The binding site on this DUF3806 domain-containing protein from Micromonosporaceae posed a problem of mixed chemistry. Its largely helical surface placed leucine, isoleucine, proline and methionine side chains beside aspartates, so a binder had to cover nonpolar patches without stranding charged groups. The binder was a 114-residue nanobody, numbered here sequentially and not by an antibody scheme. All structures and effects on binding were computational predictions, and none was measured.

Target sequence: MTTIEQIDGVDRGDPPHDSSTLVRRCTTLRRKSLDRFTPEDLRIMLGQREAVPILLPLAVDMLVDNPLAEGDFYPGDLLMTVLRLPSSTWVTLQDGRRRLTAAVAAVDLDPADLPPEVIDAVATAKQNSV

Starting nanobody: QVQLVESGGGLVQVGGSLRLSCVVSGSRSGLSRIGWYRQAPGKRREMVADIFGPDYKLYAGSVKGRFTISRDNAKKTSYLQMNNVKPEDTGVYYCRLGLFRIYWGQGTQVTVSS

In silico complex, binder last:
């Protein structure tokens, strides 16, 4: 049973009682077994910039295998969250970023009814790859 | 077609050392989570050591200070250096790759003799 708290050694304590649902969810996820993480759990944490050094490489490796992995909203919602991360986030993960771009560029748009932002991301990745 | 091949197992005397290797092939993913697990006869498979992200390492309490996990991303290989081995370290050692899609190797037997 491995949690983010165990990996990074940081105990943030319980959230204040007036914390938002999102803050409480992230606190709970820091204590959740990584073996039970879902794409939605990753989407939430990375969207809030939580535990990025641990979670971003894991999310990238999963998205290379399945760029359209779906959290709670639509195919590719995790991908879009990851792609919106600032460029500074990627400085130590440049090979991962390149592998992700190649995987996204390879997505087949023809048989899928994808959200417009996912279609745009795929098109951009195809333009930026050789 | 992802394959994980463990090697380096065998017979080792109590207090001795062994180095296990796991070579990953067929994966386009990196090694953002790779680790070693073991199973003794009649027991559940248990975590021995894991590497997460850039180089966060976690060890089972029973091996901390004696075993060292490492990773060579260029060779797509993980290593487990086993020092000062004990009889309770006997078992089949498995390499594990991934978070959502989990890949296991076939295992390599480690036997600690007194």
């Amino acid at each position: 049973m491995t949690t983010i708290e165990q990996i990074d050694g940081v105990d943030r304590g319980d959230p204040p009682h007036d914390s938002s649902t999102l803050v409480r969810r992230c606190t709970t996820l820091r204590r959740k077994s990584l073996d039970r993480f879902t794409p939605e759990d990753l989407r939430i944490m990375l969207g809030q910039r939580e535990a990025v050094p641990i979670l971003l490489p894991l999310a990238v490796d999963m998205l290379v295998d399945n760029p359209l992995a779906e959290g709670d909203f639509y195919p590719g919602d995790l991908l879009m969250t990851v792609l919106r991360l600032p460029s500074s986030t990627w400085v130590t993960l440049q090979d991962g970023r390149r592998r992700l771009t190649a995987a996204v560029a390879a997505v087949d748009l023809d048989p899928a009814d994808l959200p417009p932002e996912v279609i745009d991301a795929v098109a951009t990745a195809k333009q930026n790859s050789v | 077609q992802v394959q994980l091949v463990e090697s380096g197992g065998g017979l080792v005397q109590v207090g001795g050392s062994l180095r296990l290797s796991c070579v990953v092939s067929g994966s386009r993913s990196g090694l953002s989570r790779i680790g070693w697990y073991r199973q003794a006869p009649g027991k559940r498979r248990e975590m021995v050591a894991d590497i997460f992200g850039p180089d966060y390492k976690l060890y089972a309490g029973s091996v901390k200070g004696r075993f060292t996990i490492s990773r060579d991303n260029a060779k797509k290989t993980s290593y487990l250096q086993m020092n000062n081995v004990k009889p309770e370290d006997t078992g089949v050692y498995y390499c594990r790759l991934g978070l959502f899609r989990i890949y296991w190797g076939q295992g390599t037997q480690v036997t600690v003799s007194s």

In the starting model, CDR1 hydrogen-bonded to target Asp61, binder Arg33 and Arg96 formed salt bridges with target Asp35, and CDR2 and CDR3 supplied nonpolar contacts. Each mutant was compared with the parent, the best design up to that point. Residues below belong to the nanobody unless marked as the target's.

## Mutant 1: Gly30Tyr/Tyr56Lys

Gly30 in CDR1 had hydrogen-bonded through its backbone to target Asp61, and Tyr56 in CDR2 had packed against target Ile7, Asp8 and Ile54. Predicted affinity decreased sharply, and no reliable complex emerged. A ring at position 30 may have crowded the loop, or lysine may have covered the isoleucines poorly.

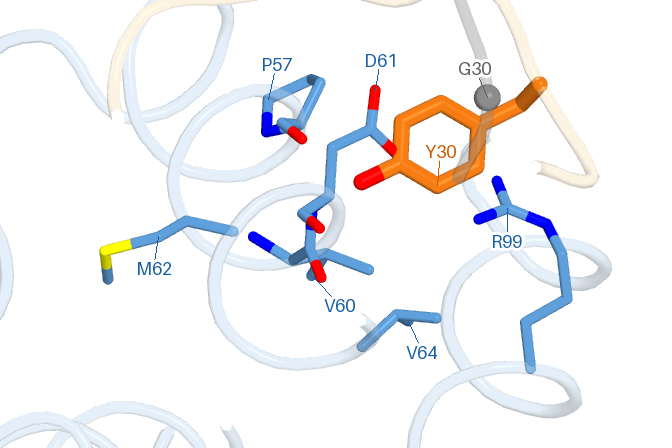
Gly30Tyr, laid onto the parent's pose near target Asp61 and Val64, with the old side chain gray, the new one orange and target residues blue. Each close-up shows one of several predicted models, with close polar atoms joined by dashes; the discussion ignores those that don't recur across predictions.

## Mutant 2: Phe52Leu

Phe52 in CDR2 had rested on target Thr2, Ile7 and Leu34. This substitution alone caused a large decrease in predicted affinity and left the binding mode uncertain. Leucine kept the nonpolar character, so its shape may have fitted this parent less well than the flat ring.

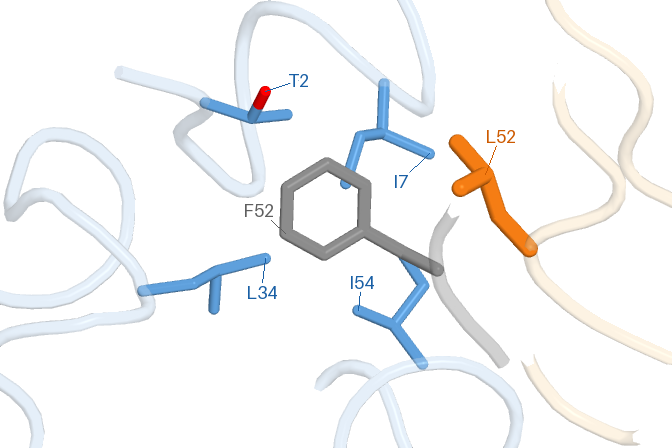
Phe52Leu beside target Thr2, Ile7 and Leu34.

## Mutant 3: Ser29Thr/Gly53Ser/Phe100Ala

Ser29 had hydrogen-bonded to the backbone of target Asp61, and Gly53 had grazed target Pro53, Ile54 and Pro57. Phe100 in CDR3 had covered target Phe37, Thr38, Leu42 and Met62. Predicted affinity decreased. Thr29 still touched target Asp61 but lacked the hydrogen bond, Ser53 met target Pro57, and Ala100 only brushed target Met62. Lost nonpolar burial at position 100 was a plausible cause, though it was not isolated.

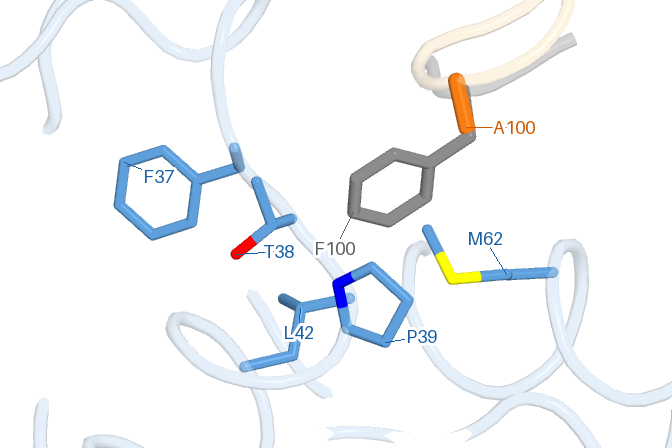
Phe100Ala with target Phe37, Thr38, Leu42 and Met62.

## Mutant 4: Leu31Phe/Tyr56Trp

Leu31 had made only marginal contact with target Asp61, whereas Tyr56 had lain against target Ile7, Asp8 and Ile54. Predicted affinity decreased steeply, and the nanobody could not be placed with confidence. Both substitutions added bulk, which either site may have lacked room for.

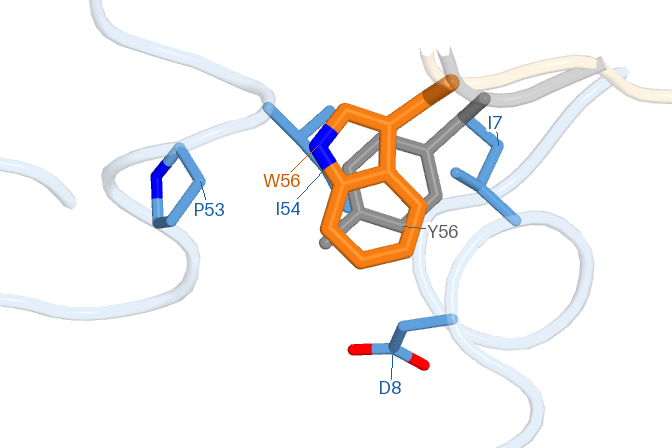
Tyr56Trp near target Ile7, Asp8 and Ile54.

## Mutant 5: Arg33Phe/Pro54Asp/Gly98Leu

Arg33 in CDR1 had formed a salt bridge with target Asp35. Pro54 in CDR2 had skimmed target Pro53, and Gly98 in CDR3 had made no consistent contact. Predicted affinity increased, and this mutant became the parent.

Phe33 packed against target Leu34, Ile54 and Leu58, Leu98 against target Leu34 and Asp35, and Asp54 made only light contacts. Ser27 and the Arg28 backbone gained hydrogen bonds to target Asp65, and the Leu31 backbone gained one to target Asp61, although Ser29 lost its own. Covering the nonpolar patch around target Leu34 probably outweighed the lost salt bridge, but the gain could not be assigned to one substitution.

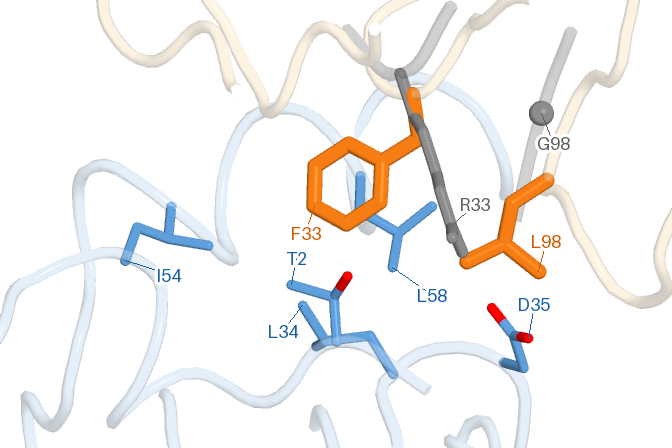
Arg33Phe and Gly98Leu around target Leu34, Asp35, Ile54 and Leu58.

## Mutant 6: Ser32Arg/Leu58Phe/Leu98Gly

Ser32 had hydrogen-bonded to target Asp61 and the backbone of target Pro57. Binder Leu58 had lightly touched target Thr2, and Leu98 had packed on target Leu34 and Asp35. The decrease in predicted affinity was large, with no dependable pose. Arginine was probably too long to reproduce the close bonds of serine, and glycine removed the nonpolar side chain at position 98.

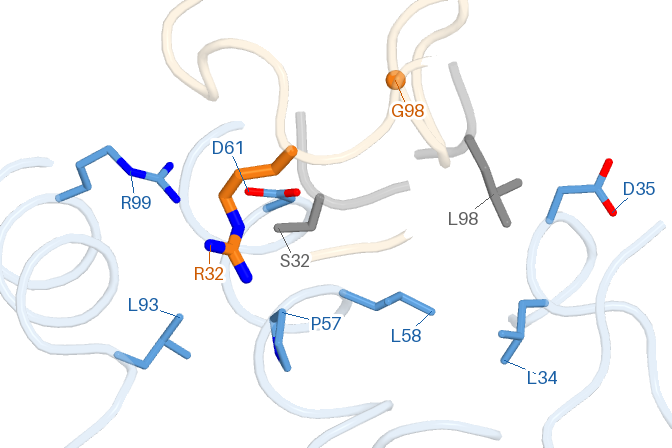
Ser32Arg and Leu98Gly with target Leu34, Asp35, Pro57 and Asp61.

## Mutant 7: Ser29Lys/Leu98His

Ser29 had lain against target Asp61, and Leu98 against target Leu34 and Asp35. Predicted affinity decreased markedly, and no binding mode was resolved. Although both new residues could in principle pair with aspartate, lysine may have crowded CDR1, and histidine may have been too polar beside target Leu34.

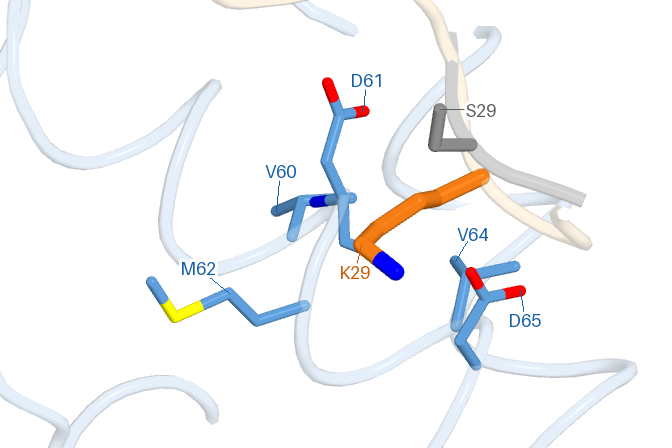
Ser29Lys, laid onto the parent's pose near target Asp61, Val64 and Asp65.

## Mutant 8: Phe33Arg/Leu58Phe/Phe100Tyr

Phe33 had covered target Leu34, Ile54 and Leu58, and binder Leu58 had grazed target Thr2. In this parent, Phe100 sat on target Pro39, Met62, Asn66 and Ala69. Predicted affinity decreased greatly.

Phe58 packed on target Thr2, and Tyr100 kept the old contacts while adding a backbone hydrogen bond to target Asp65. Arg33, however, touched only target Asp35, without a salt bridge, and the hydrogen bonds from Ser27, Arg28 and Leu31 disappeared, while Ser29 regained one. Uncovering the nonpolar patch was the likeliest explanation, though two other substitutions were present.

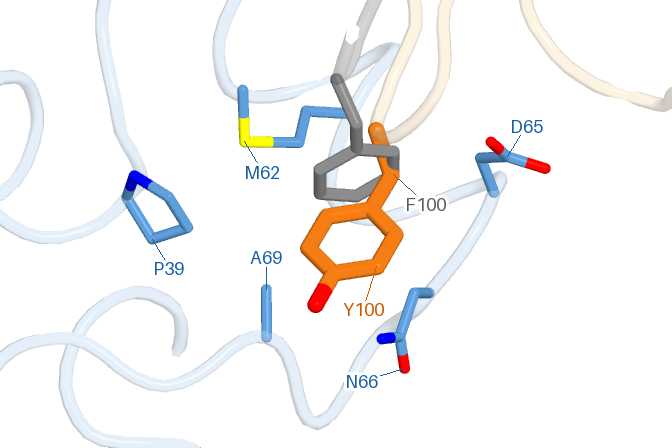
Phe100Tyr among target Pro39, Met62, Asp65, Asn66 and Ala69.

## Mutant 9: Arg28Thr

Arg28 in CDR1 had bonded to target Asp65 through its backbone. Replacing it produced a large decrease in predicted affinity. Thr28 only skimmed target Val64, Asp65 and Arg99, and neighbouring Ser27 also lost its bond to target Asp65. The branched threonine may have altered the loop's conformation, and removing a positive charge near an acidic surface may have added to the cost.

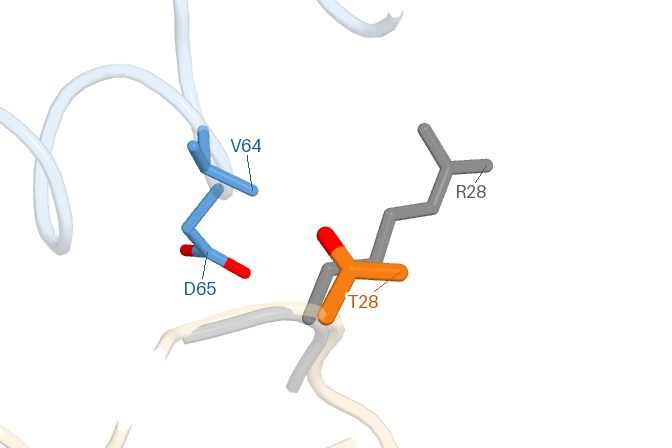
Arg28Thr beside target Val64 and Asp65.

## Mutant 10: Phe52Val

Phe52 had again contacted target Thr2, Ile7 and Leu34. Predicted affinity was essentially unchanged, and the parent was retained. Val52 reached only target Ile7, but binder Leu58 settled on target Thr2, Leu98 reached target Leu58, and Ser29 bonded to target Asp61. These gains may have compensated. Leucine had been costly here in the starting design, so tolerance might have depended on side-chain shape or on the packing since added by Phe33 and Leu98.

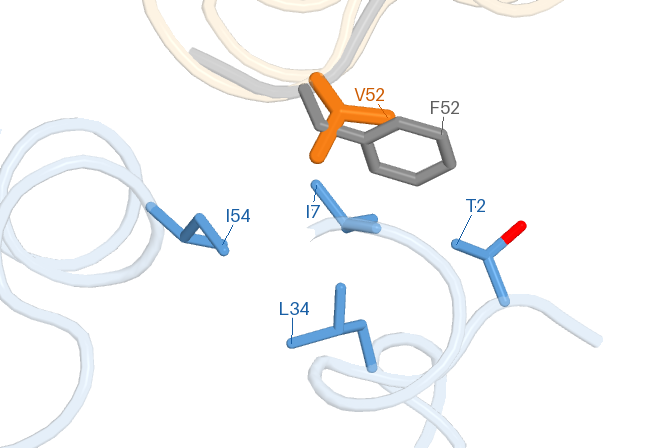
Phe52Val with target Thr2, Ile7, Leu34 and Ile54.

## Mutant 11: Tyr56Phe

Tyr56 had packed against target Ile7 and Ile54. Removing its hydroxyl decreased predicted affinity. Phe56 kept both contacts and added target Pro53, but Leu31 lost its backbone bond to target Asp61, and Phe100 left target Pro39. The local contacts did not explain the result, and the distant losses suggested a small shift of the whole nanobody.

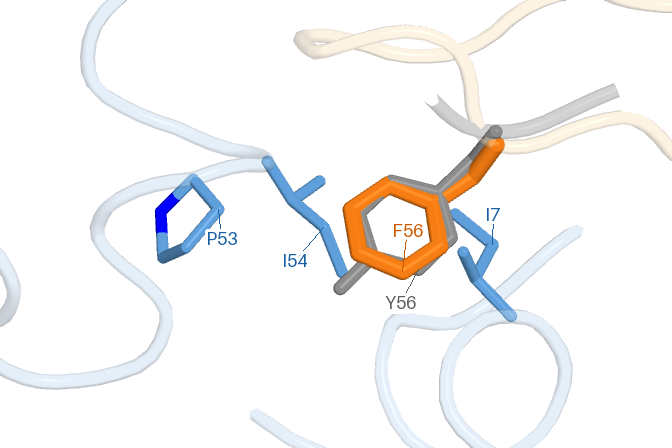
Tyr56Phe against target Ile7, Pro53 and Ile54.

## Mutant 12: Phe33Leu/Phe52Met

Both rings had touched target Leu34, with Phe33 also covering target Ile54 and Leu58, and Phe52 target Thr2 and Ile7. Predicted affinity decreased sharply, and the model gave no trustworthy complex. Since valine had been tolerated at position 52, suspicion fell on the loss of Phe33, although methionine could also have fitted badly.

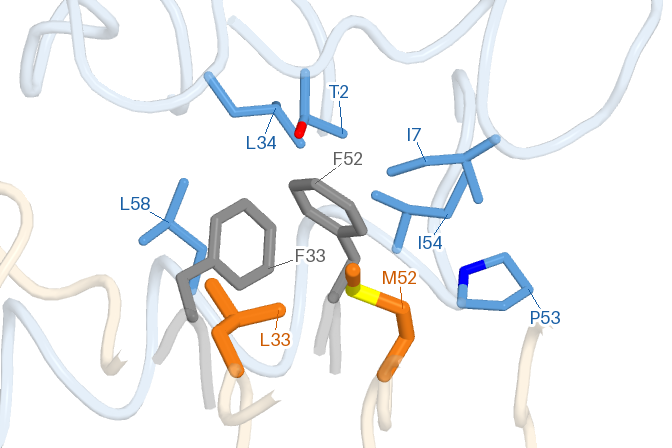
Phe33Leu and Phe52Met near target Ile7, Leu34, Ile54 and Leu58.

## Mutant 13: Asp54Tyr

Asp54 had only brushed target Pro57, Thr92 and Leu93. With tyrosine, predicted affinity increased, and the substitution was carried forward. Tyr54 packed on target Pro53, Pro57 and Leu93, hydrogen-bonded to the backbone of target Thr89, and formed a backbone-to-backbone bond with target Pro53. Ser29 gained a bond to target Asp61, while Leu98 lost contact with target Leu34 and Lys76 approached the like-charged target Arg99. The benefit could have come from the new contacts or from removing a carboxylate from largely nonpolar surroundings.

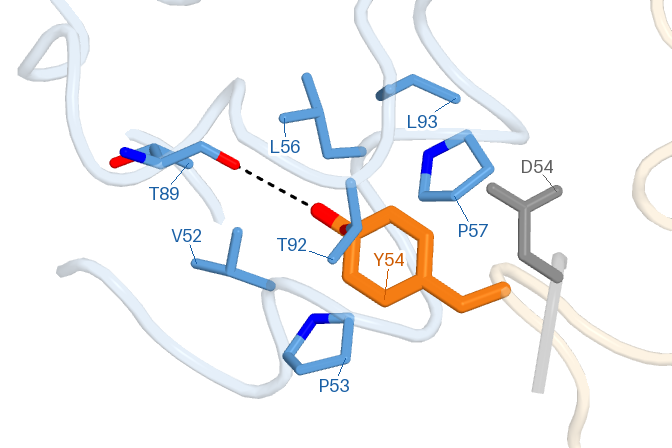
Asp54Tyr with target Pro53, Pro57, Thr89 and Leu93.

## Mutant 14: Arg28Tyr/Phe33Trp/Tyr54Arg

Arg28 had touched target Val64 and bonded to target Asp65, Phe33 had covered target Leu34, Ile54 and Leu58, and Tyr54 had lain on target Pro53, Pro57 and Leu93. A steep decrease in predicted affinity followed, with no credible pose. A disturbed CDR1, an oversized ring at position 33 or a charge at position 54 could each have been responsible.

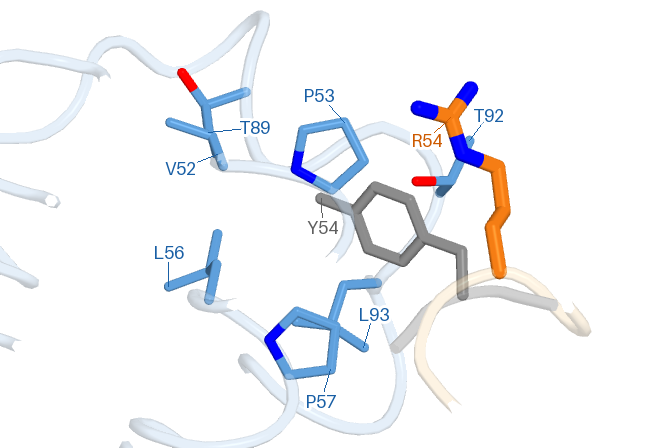
Tyr54Arg, laid onto the parent's pose near target Pro53, Pro57 and Leu93.

## Mutant 15: Ser32Met/Gly53Pro/Tyr56Trp

Ser32 had bonded to target Pro57 and Asp61, Gly53 had skimmed target Pro53, Ile54 and Pro57, and Tyr56 had packed on target Ile7, Pro53 and Ile54. Predicted affinity decreased greatly, and the nanobody's placement was uncertain. Methionine could not supply the serine's hydroxyl bonds, while proline and tryptophan may have distorted or crowded CDR2.

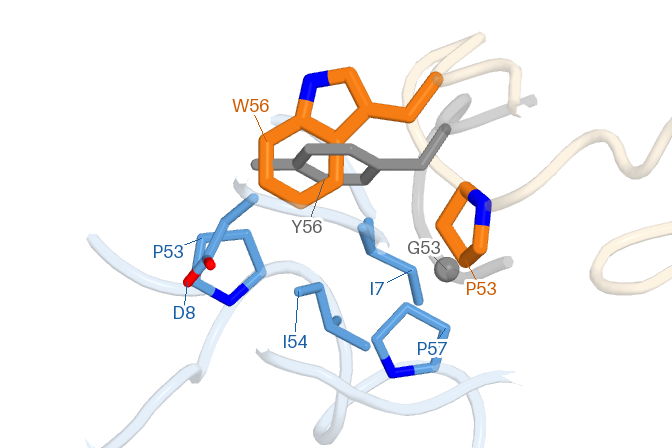
Tyr56Trp and Gly53Pro near target Ile7, Pro53, Ile54 and Pro57.

## Mutant 16: Ser29Asn/Leu31Lys/Tyr54Asp

Ser29 had hydrogen-bonded to target Asp61, which Leu31 had touched only lightly. Tyr54 had contacted target Pro53, Pro57, Thr89 and Leu93. The predicted affinity showed a large decrease, and no convincing complex formed. Aspartate reversed an earlier gain, but an earlier parent had docked with Asp54, so the CDR1 substitutions probably contributed.

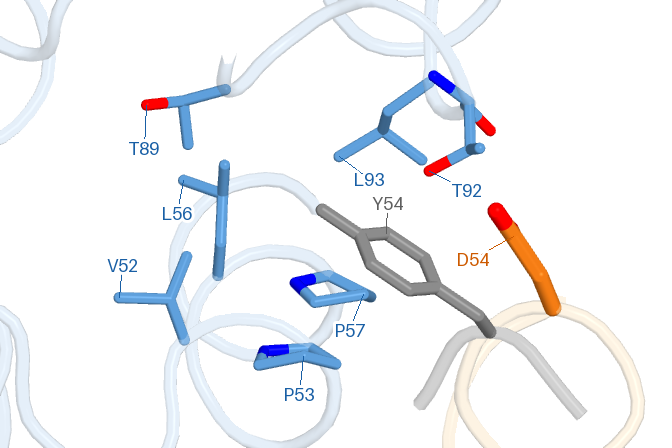
Tyr54Asp, laid onto the parent's pose near target Pro53, Pro57, Thr89 and Leu93.

## Mutant 17: Leu58Lys

Binder Leu58 in CDR2 had made glancing contacts with target Thr2, Gln6 and Ile7. Predicted affinity stayed about level, and the substitution was not kept. Lys58 still grazed target Thr2 and Gln6, while Phe52 lost contact with target Leu34 and Tyr56 with target Pro53. The position was probably exposed enough for the charge to remain solvated.

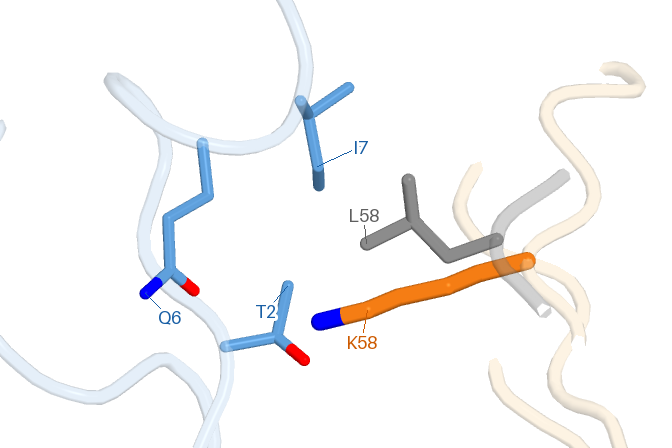
Leu58Lys beside target Thr2, Gln6 and Ile7.

## Mutant 18: Ser29Gly/Tyr54Gly

Ser29 had bonded to target Asp61, and Tyr54 had packed on target Pro53, Pro57 and Leu93 and bonded to the backbones of target Pro53 and Thr89. Predicted affinity increased, making this mutant the parent.

Both glycines touched the target only lightly. Leu99 gained packing on target Met62, and Lys76 no longer lay near target Arg99, although Arg28 lost contact with target Val64 and Tyr56 with target Pro53. The contacts did not readily explain the gain. Glycine may have let one or both loops settle better, and the tyrosine's contacts were evidently dispensable in this combination.

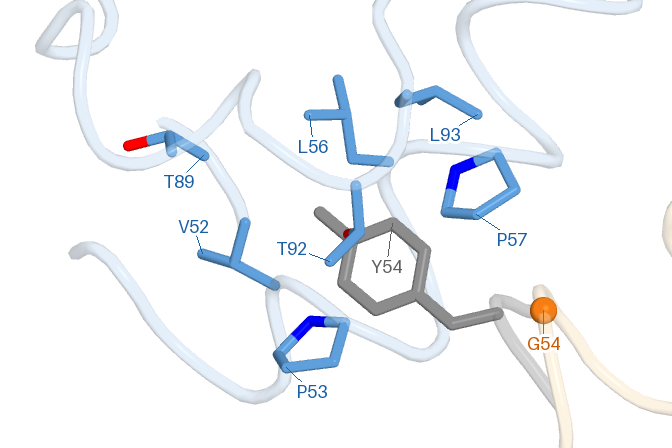
Tyr54Gly with target Pro53, Pro57, Thr89 and Leu93.

## The resulting design

Mutant 18 was the best design overall. It differed from the start by Ser29Gly/Arg33Phe/Pro54Gly/Gly98Leu and had a confidently modelled interface and much higher predicted affinity.

Final nanobody: QVQLVESGGGLVQVGGSLRLSCVVSGSRGGLSFIGWYRQAPGKRREMVADIFGGDYKLYAGSVKGRFTISRDNAKKTSYLQMNNVKPEDTGVYYCRLLLFRIYWGQGTQVTVSS

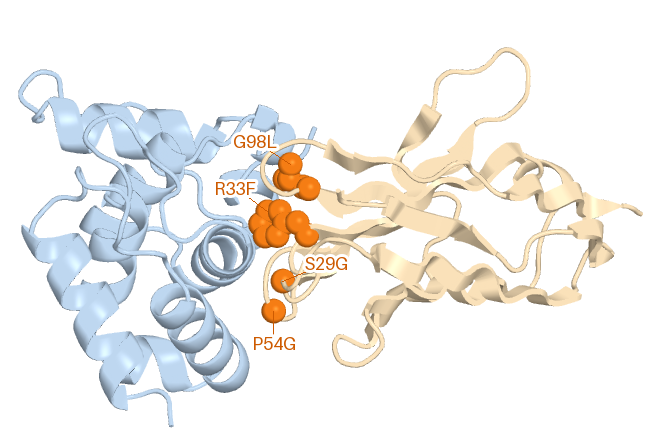
The final complex, with the target pale blue, the binder pale orange and the side chains that differ from the start as orange spheres.

## What the predictions favored

The predictions favored a nonpolar core, with Phe33 on target Leu34, Ile54 and Leu58, Leu98 on target Leu34 and Asp35, and Leu99 and Phe100 around target Met62. Tyr56 covered target Ile7 and Ile54 and was preferred even to phenylalanine. Position 52 accepted phenylalanine or, in the parent tested, valine.

The target's aspartates were met mostly by short-range hydrogen bonds. Ser27 and the Arg28 backbone engaged target Asp65, while Ser32 and the backbones of Gly30 and Leu31 engaged target Asp61. Arg96 kept the salt bridge to target Asp35. Glycines at positions 29 and 54 were favored as a pair, and binder position 58 tolerated lysine.

The clearest substitutions to avoid, each tested alone, were Arg28Thr, Tyr56Phe and, in the starting design, Phe52Leu. Predicted affinity also decreased in every mutant that enlarged a side chain at positions 29 to 32 or replaced Phe33, Leu98 or Phe100, although those substitutions always came in combination. Overall, the models favored a compact CDR1 against the aspartates, with well-fitted nonpolar side chains beside it.